# Reading the interface of a minibinder for a bacterial SRPBCC protein

The target is a bacterial SRPBCC family protein: MASIQKELIIEVDAGRVWSVLRDVAHVDRLFAGVLTGARLDGDVRTVTFANGLVVRERIIGIDDARQRVVYSVLDQPFQHHSASMHVLPEEGERCRFIWISDFLPNSLVEMVSPLVEDGARVMKQNLESGRTPPP

The starting minibinder: SLEEELEELEERARILAMMIRFIRRMMKIYGKRADDDDDKQIYRWLKEQYKTMAERLREVLAEIREVLEAMQ

Folding the sequences together gives this model.
Amino acid sequence: MASIQKELIIEVDAGRVWSVLRDVAHVDRLFAGVLTGARLDGDVRTVTFANGLVVRERIIGIDDARQRVVYSVLDQPFQHHSASMHVLPEEGERCRFIWISDFLPNSLVEMVSPLVEDGARVMKQNLESGRTPPP
Amino acid sequence: SLEEELEELEERARILAMMIRFIRRMMKIYGKRADDDDDKQIYRWLKEQYKTMAERLREVLAEIREVLEAMQ
């Protein structure tokens, strides 16, 4: 199983970042500029990318105590997908953001890796610029 | 306003063009590894995405043309 772990420091306190991240129905706010919409129906989130790609994700769990959310992409080309986003407090109004993606087939790593890198960059920019209103 | 609509459409076109270039790069990687069933499936999926995004880009460019004509 391929596994990607992306870690970065976000110059926003953990509580504020978590308040945005846990609002899974509005993930398009977190990824503004990449996503144009999000809709949650039960435990399945449908996101629409600015390029028109539509992706379904099952929300597996939201753990407020750990500030961790787990989701799974349901659509091709994945045969299996599970990912987590986890926020840990850091000193000085900062947090450590940990994004782990586990998936099959293994060869998808060539496509998924650059997408995770770009997604992380956009998310960090949005959070630090204040363009992601807290719920 | 027509100016705001144009800016939004131009941004969508730029995003589509960037993703099309990315998809083409991925198709080259997975297409060269044709002896693996998983890579064949990924290539086929990428080809479908390319077709869809190319069609959508053509539609966005047509909308840009319409907005430009309306601004005259």

All structures here, and all verdicts on whether binding rises, falls or holds, are computed rather than measured.

## Tyr30 and the surrounding helices

Is the variant carrying Y30R, D38Y and R56P a stronger binder than the starting baseline?

Prediction: No, far weaker. In the baseline, binder Tyr30 hydrogen-bonds to the backbone of target Ser107 and Met111, binder Asp38 to target Gln79, and binder Arg56 to the backbone of target Asn51 and Gly52. The variant replaces them all and has no reliable pose. Proline may also distort the second helix.

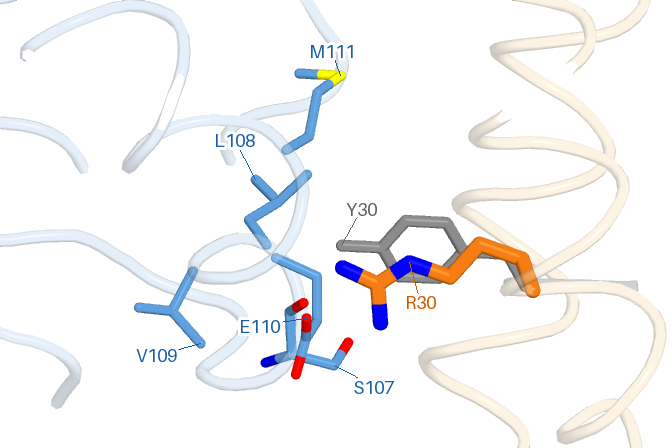
Y30R overlaid on the baseline pose near target Ser107 and Met111, with the old side chain gray, the new one orange and target residues blue. Dashes in these pictures mark polar contacts in a single prediction; only those that persist from model to model count as bonds in the text.

Do F22W, Y30W, I42Y and M53Y disrupt association with the target?

Prediction: Yes, severely. Binder Phe22 normally rests on target Met111, Pro114 and Leu115, while binder Ile42 meets target Leu108 and binder Met53 meets target Asn51. Every substitution adds aromatic bulk, so crowding is plausible, though the complex is too uncertain to locate a clash.

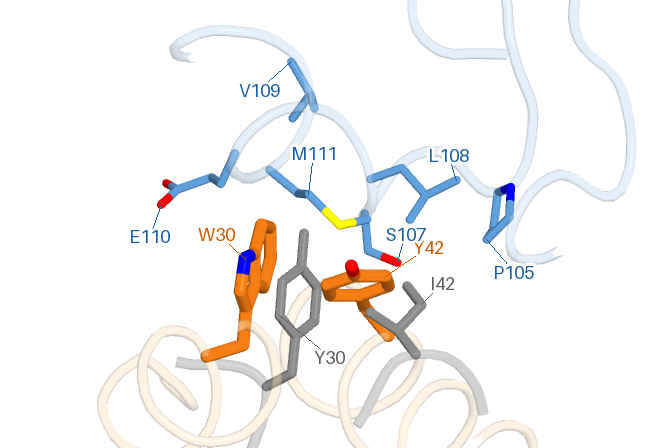
Y30W and I42Y near target Ser107, Leu108 and Met111.

Do M19I, Y30G, R33P and L46A compromise binding?

Prediction: Yes, badly. Binder Met19 lies against target Asn51 in the baseline, while the binder's Arg33 and Leu46 only graze the target. Glycine removes the Tyr30 ring, and both glycine and proline tend to destabilize helices. With no dependable pose, lost contacts and a damaged fold cannot be told apart.

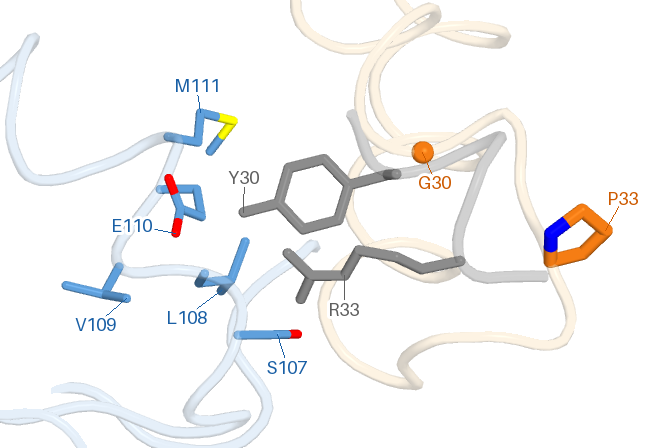
Y30G and R33P, overlaid on the baseline pose, near target Ser107 and Glu110.

How do I15V, M26F, Q41I and I42L rate as a modification?

Prediction: Very harmful, most likely. The binder's Ile15, Met26 and Ile42 originally pack against the target's Ala50 and Asn51, Met111, and Leu108, respectively. Their replacements stay hydrophobic, and binder Gln41 had little contact to lose, yet no convincing complex forms. Shape may matter as much as hydrophobicity.

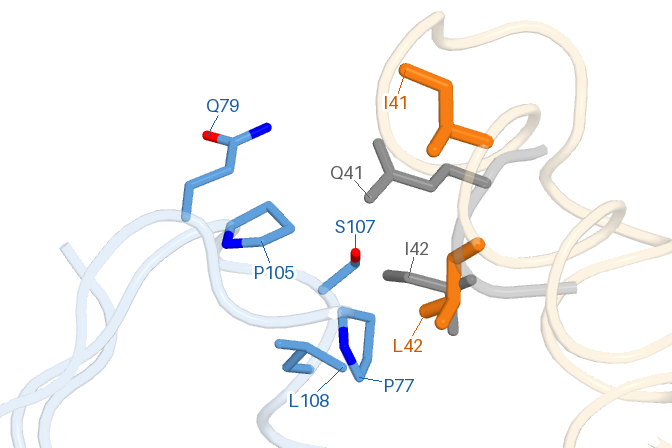
I42L and Q41I beside target Pro77, Gln79 and Leu108.

Do L16S, D38E, Q49E and R56M make a stronger binder?

Prediction: No, a much weaker one. Binder Leu16 and Arg56 originally meet the target's Asn51 loop. D38E lengthens the side chain that bonds to target Gln79, and Q49E puts a charge near hydrophobic target Leu53. Either could be costly, but the unresolved pose singles out none of the substitutions.

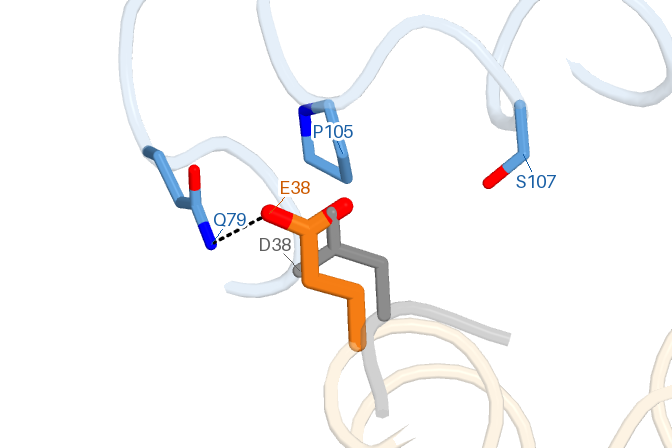
D38E near target Gln79, Pro105 and Ser107.

## Along the target's Met111 helix

Do F22Y, I29R and Y30F disrupt association?

Prediction: Yes, greatly, despite new polar contacts. Binder Tyr22 hydrogen-bonds to the backbone of target Met111, and binder Arg29 and Arg33 form salt bridges with target Glu110. But Tyr22 gives up packing on target Pro114 and Leu115, binder Phe30 lacks the hydroxyl for tyrosine's backbone bonds, and binder Leu16 and Met53 leave target Asn51. The gains apparently fail to cover the losses.

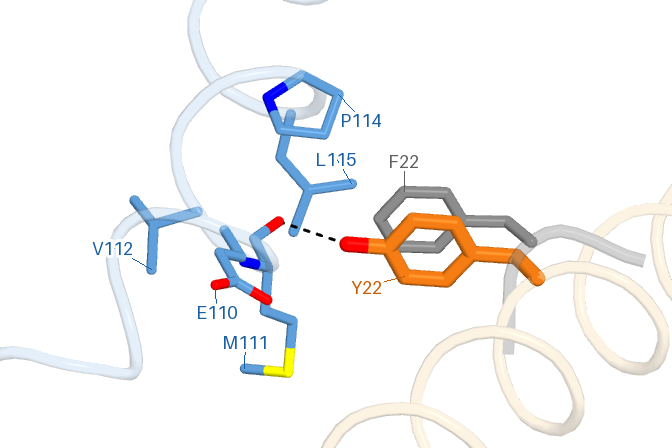
F22Y beside target Met111, Pro114 and Leu115.

Is binding compromised by M26Y, R33L, D39H and W45V?

Prediction: Yes, heavily, and the binder cannot be placed with confidence. In the baseline, binder Trp45 spans target Gln76, Pro77 and Met111 and hydrogen-bonds to the Gln76 backbone. Valine has neither that reach nor a side-chain donor. Binder Asp39's bond to target Ser107 and binder Met26's packing on target Met111 are also at stake.

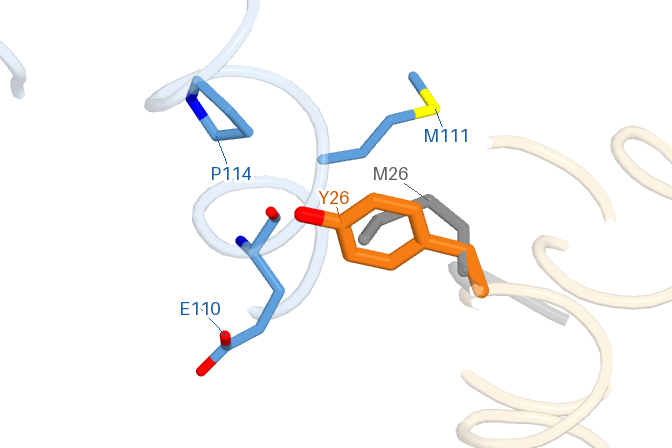
M26Y, overlaid on the baseline pose, near target Glu110, Met111 and Pro114.

How should F22Y, L46N and R56K be rated?

Prediction: Most likely very damaging. The first two bring polar groups near target Met111, where the binder had hydrophobic Phe22 and Leu46. Lysine keeps binder Arg56's charge but has fewer hydrogen-bond donors. No trustworthy pose emerges, although a second poor result with F22Y suggests that patch prefers a nonpolar ring.

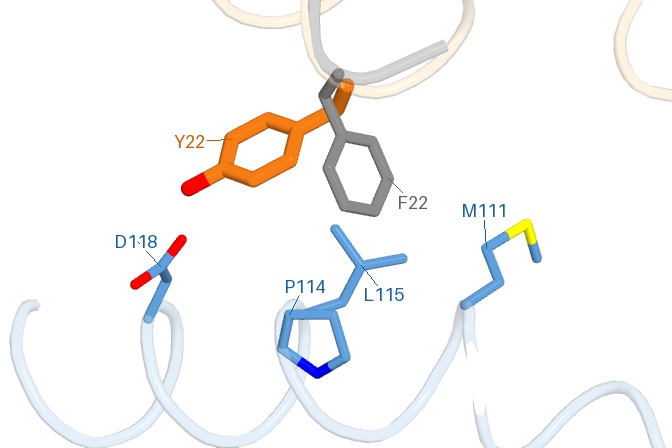
F22Y, overlaid on the baseline pose, near target Met111, Pro114, Leu115 and Asp118.

## Between the Asn51 loop and Met111

Is the variant with L16T, M19Q, Q49A and T52I a stronger binder?

Prediction: Yes, stronger, and it becomes the baseline. Binder Thr16 keeps leucine's contact with target Asn51 and adds a hydrogen bond to the backbone of target Ala50. Binder Gln19 still touches Asn51, and binder Ala49 only brushes target Leu53.

Binder Ile52 packs on target Gly52 and Leu53, where threonine made no lasting contact. Binder Met53 also reaches that leucine, though binder Ile15 leaves target Ala50. Pairing a hydroxyl with the loop backbone and hydrophobic side chains with the leucine probably helps, but the credit is shared.

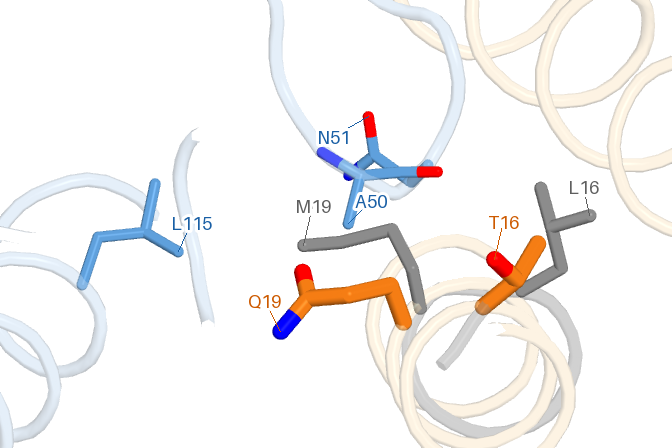
L16T and M19Q near target Ala50, Asn51 and Leu115.

Do M26Y, Y30H and I52V disrupt association?

Prediction: Yes, drastically, leaving no credible pose. Tyrosine is bulkier than the binder methionine on target Met111, histidine is shorter than the tyrosine bonding to that helix's backbone, and valine trims the new contact with target Leu53. Every variant replacing binder Tyr30 has fared poorly, though always with other substitutions present.

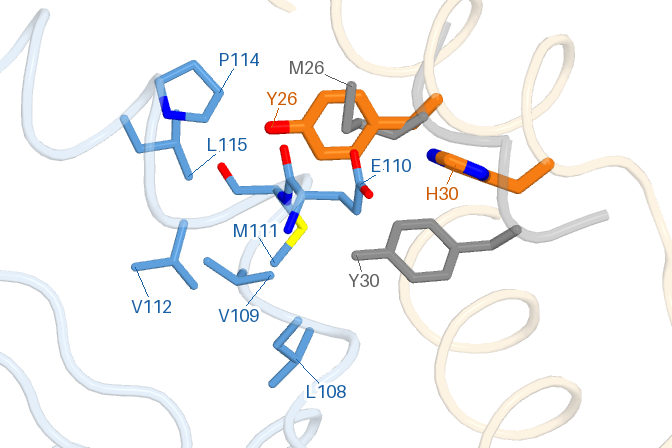
Y30H and M26Y, overlaid on the baseline pose, near target Glu110, Met111 and Pro114.

Do R12Q and I15Y compromise binding?

Prediction: They don't; they strengthen it, and both join the baseline. Binder Ile15 had been resting on target Gly33, whereas Tyr15 spreads across target Val34, Ala50 and Asn51. Binder Gln12 settles against target Thr36, which arginine only skimmed. A broad ring plausibly suits these neighboring loops, though either substitution could supply the gain.

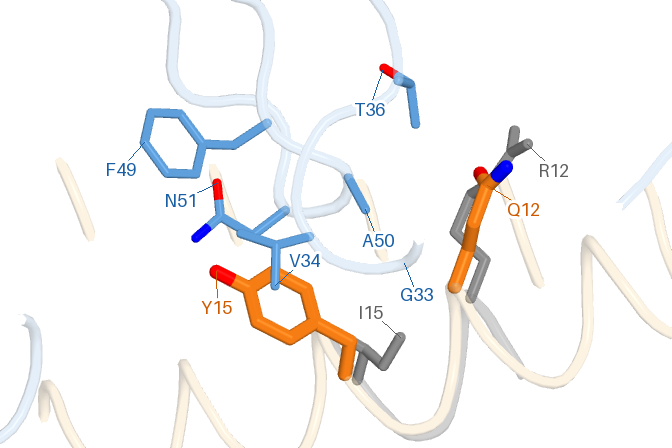
I15Y and R12Q beside target Val34, Thr36, Ala50 and Asn51.

How do E4D, F22M, M26Q and I42M rate?

Prediction: Very harmful, most likely. Binder Glu4 has no stable target contact, but the other positions cover target Leu108, Met111, Pro114 and Leu115. Trading a ring and a branched side chain for flexible methionines, and adding polar glutamine, may loosen this hydrophobic patch. The pose is too doubtful to confirm that.

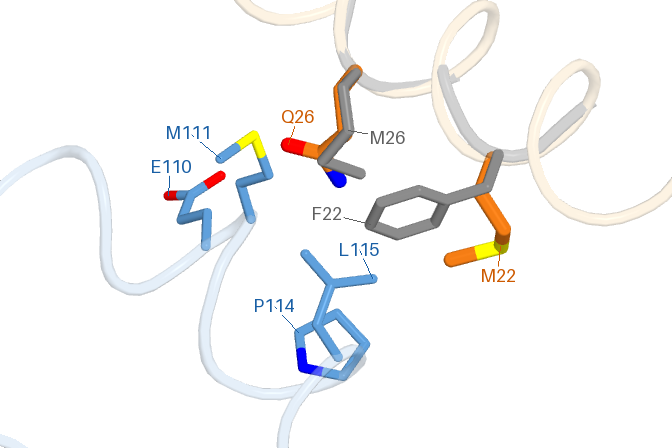
F22M and M26Q, overlaid on the baseline pose, near target Met111, Pro114 and Leu115.

## The second helix and its neighbors

Do E8R, I23T and R56M yield a stronger binder?

Prediction: Yes, stronger, so all three carry forward. Binder positions 8 and 23 make no steady target contact before or after. Binder Met56 keeps packing on target Asn51 and Gly52 but loses the hydrogen bond arginine had been making to the target's Ala50 backbone. Binder Gln12 now bonds to that backbone, while binder Gln19 leaves Asn51.

These contacts do not clearly explain the gain. R56M also appeared in a much weaker variant, a reminder that a group's result is no verdict on each member.

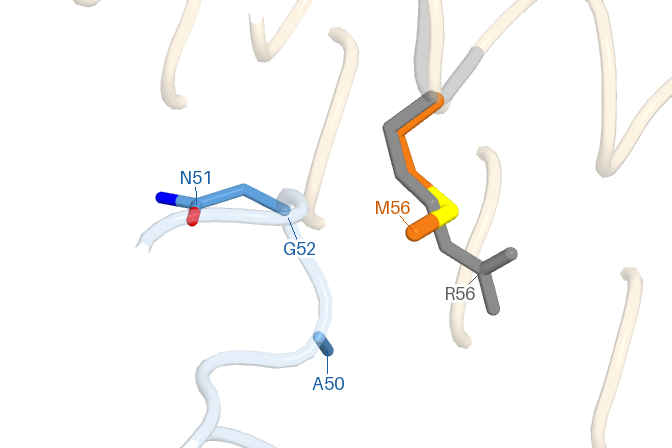
R56M beside target Ala50, Asn51 and Gly52.

Do Q41E, M53Q and M56L disrupt association?

Prediction: Yes, association weakens. Binder Gln41 hydrogen-bonds to target Gln76 in this baseline, and glutamate loses that contact. Binder Gln53 and Leu56 still touch target Asn51 but let go of target Leu53 and Gly52, respectively. Binder Gln19 regains Asn51, while binder Gln12 stops packing on target Ala50. Thinner coverage of the loop is a likely contributor.

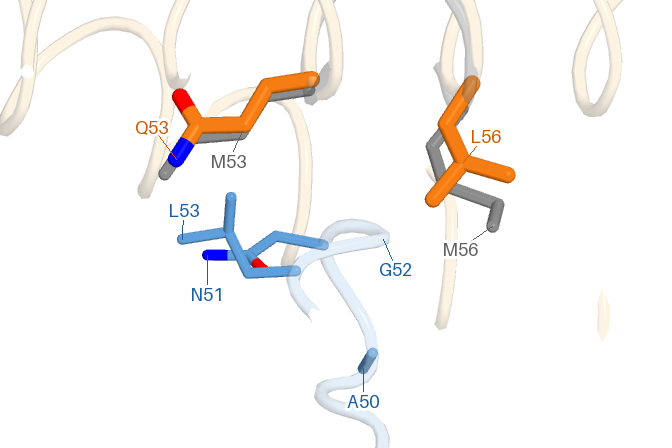
M56L and M53Q beside target Asn51, Gly52 and Leu53.

Is binding compromised by I29L, R33Y and A49K?

Prediction: Yes, sharply. Binder Ile29 scarcely reaches target Glu110, but binder Arg33 now forms a salt bridge with it that tyrosine cannot make. A49K places a long, charged side chain near target Leu53, echoing the charge introduced by Q49E. Both explanations remain tentative without a reliable pose.

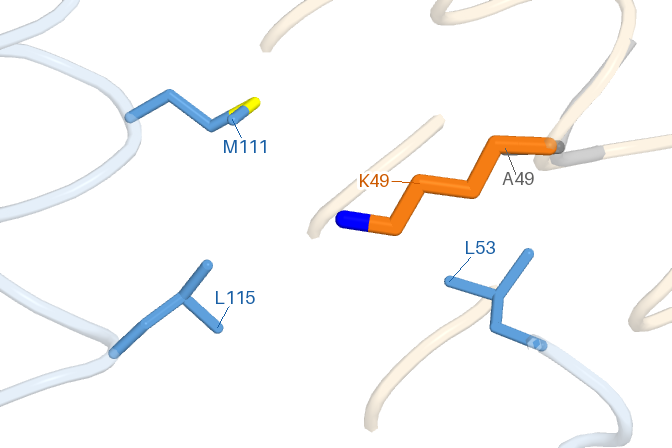
A49K, overlaid on the baseline pose, near target Leu53, Met111 and Leu115.

How do I29L, Y50K and M56Q rate?

Prediction: Neutral, most likely, and the baseline stays. Binder Leu29 gains packing on target Glu110, binder position 50 still has no steady contact, and binder Gln56 covers target Asn51 and Gly52 as methionine did. This suggests reach matters more than polarity at position 56, and makes I29L a less likely cause of the previous loss.

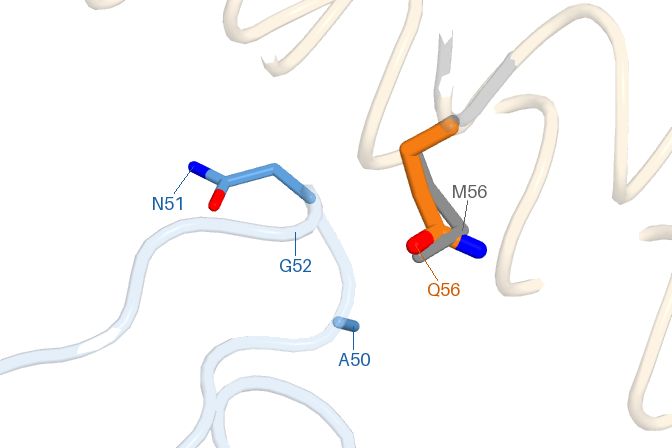
M56Q beside target Ala50, Asn51 and Gly52.

## What the target wants

The best design carries E8R, R12Q, I15Y, L16T, M19Q, I23T, Q49A, T52I and R56M. It is predicted to bind far better than the start, with a confidently modelled interface.

Its sequence: SLEEELERLEEQARYTAMQIRFTRRMMKIYGKRADDDDDKQIYRWLKEAYKIMAEMLREVLAEIREVLEAMQ

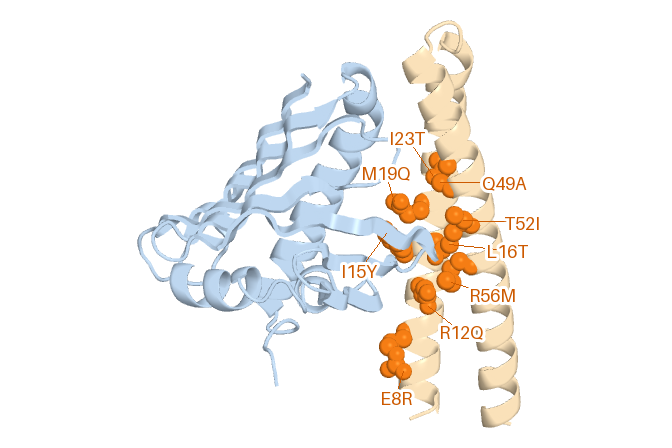
The final complex, with the target pale blue, the binder pale orange and side chains that differ from the start as orange spheres.

Substitutions always came in groups, so individual preferences are inferences. Around target Leu108, Met111, Pro114 and Leu115, the predictions favor keeping the binder's hydrophobic Phe22, Met26, Ile42 and Trp45, with Tyr30's hydroxyl reaching the helix backbone. Nearby, they favor polar pairings: binder Arg33 with target Glu110, Asp38 with target Gln79, Asp39 with target Ser107 and Gln41 with target Gln76.

The modelled gains cluster around target Ala50 to Leu53. There the predictions favor backbone hydrogen-bond donors at binder positions 12 and 16, a broad aromatic at 15, and hydrophobic side chains at 52 and 53. A small residue fits at 49, and an unbranched methionine or glutamine at 56.

They disfavor proline or glycine in the binder's helices, charge at binder position 49, and reshaping the side chains around target Leu108 and Met111, even with seemingly conservative substitutions.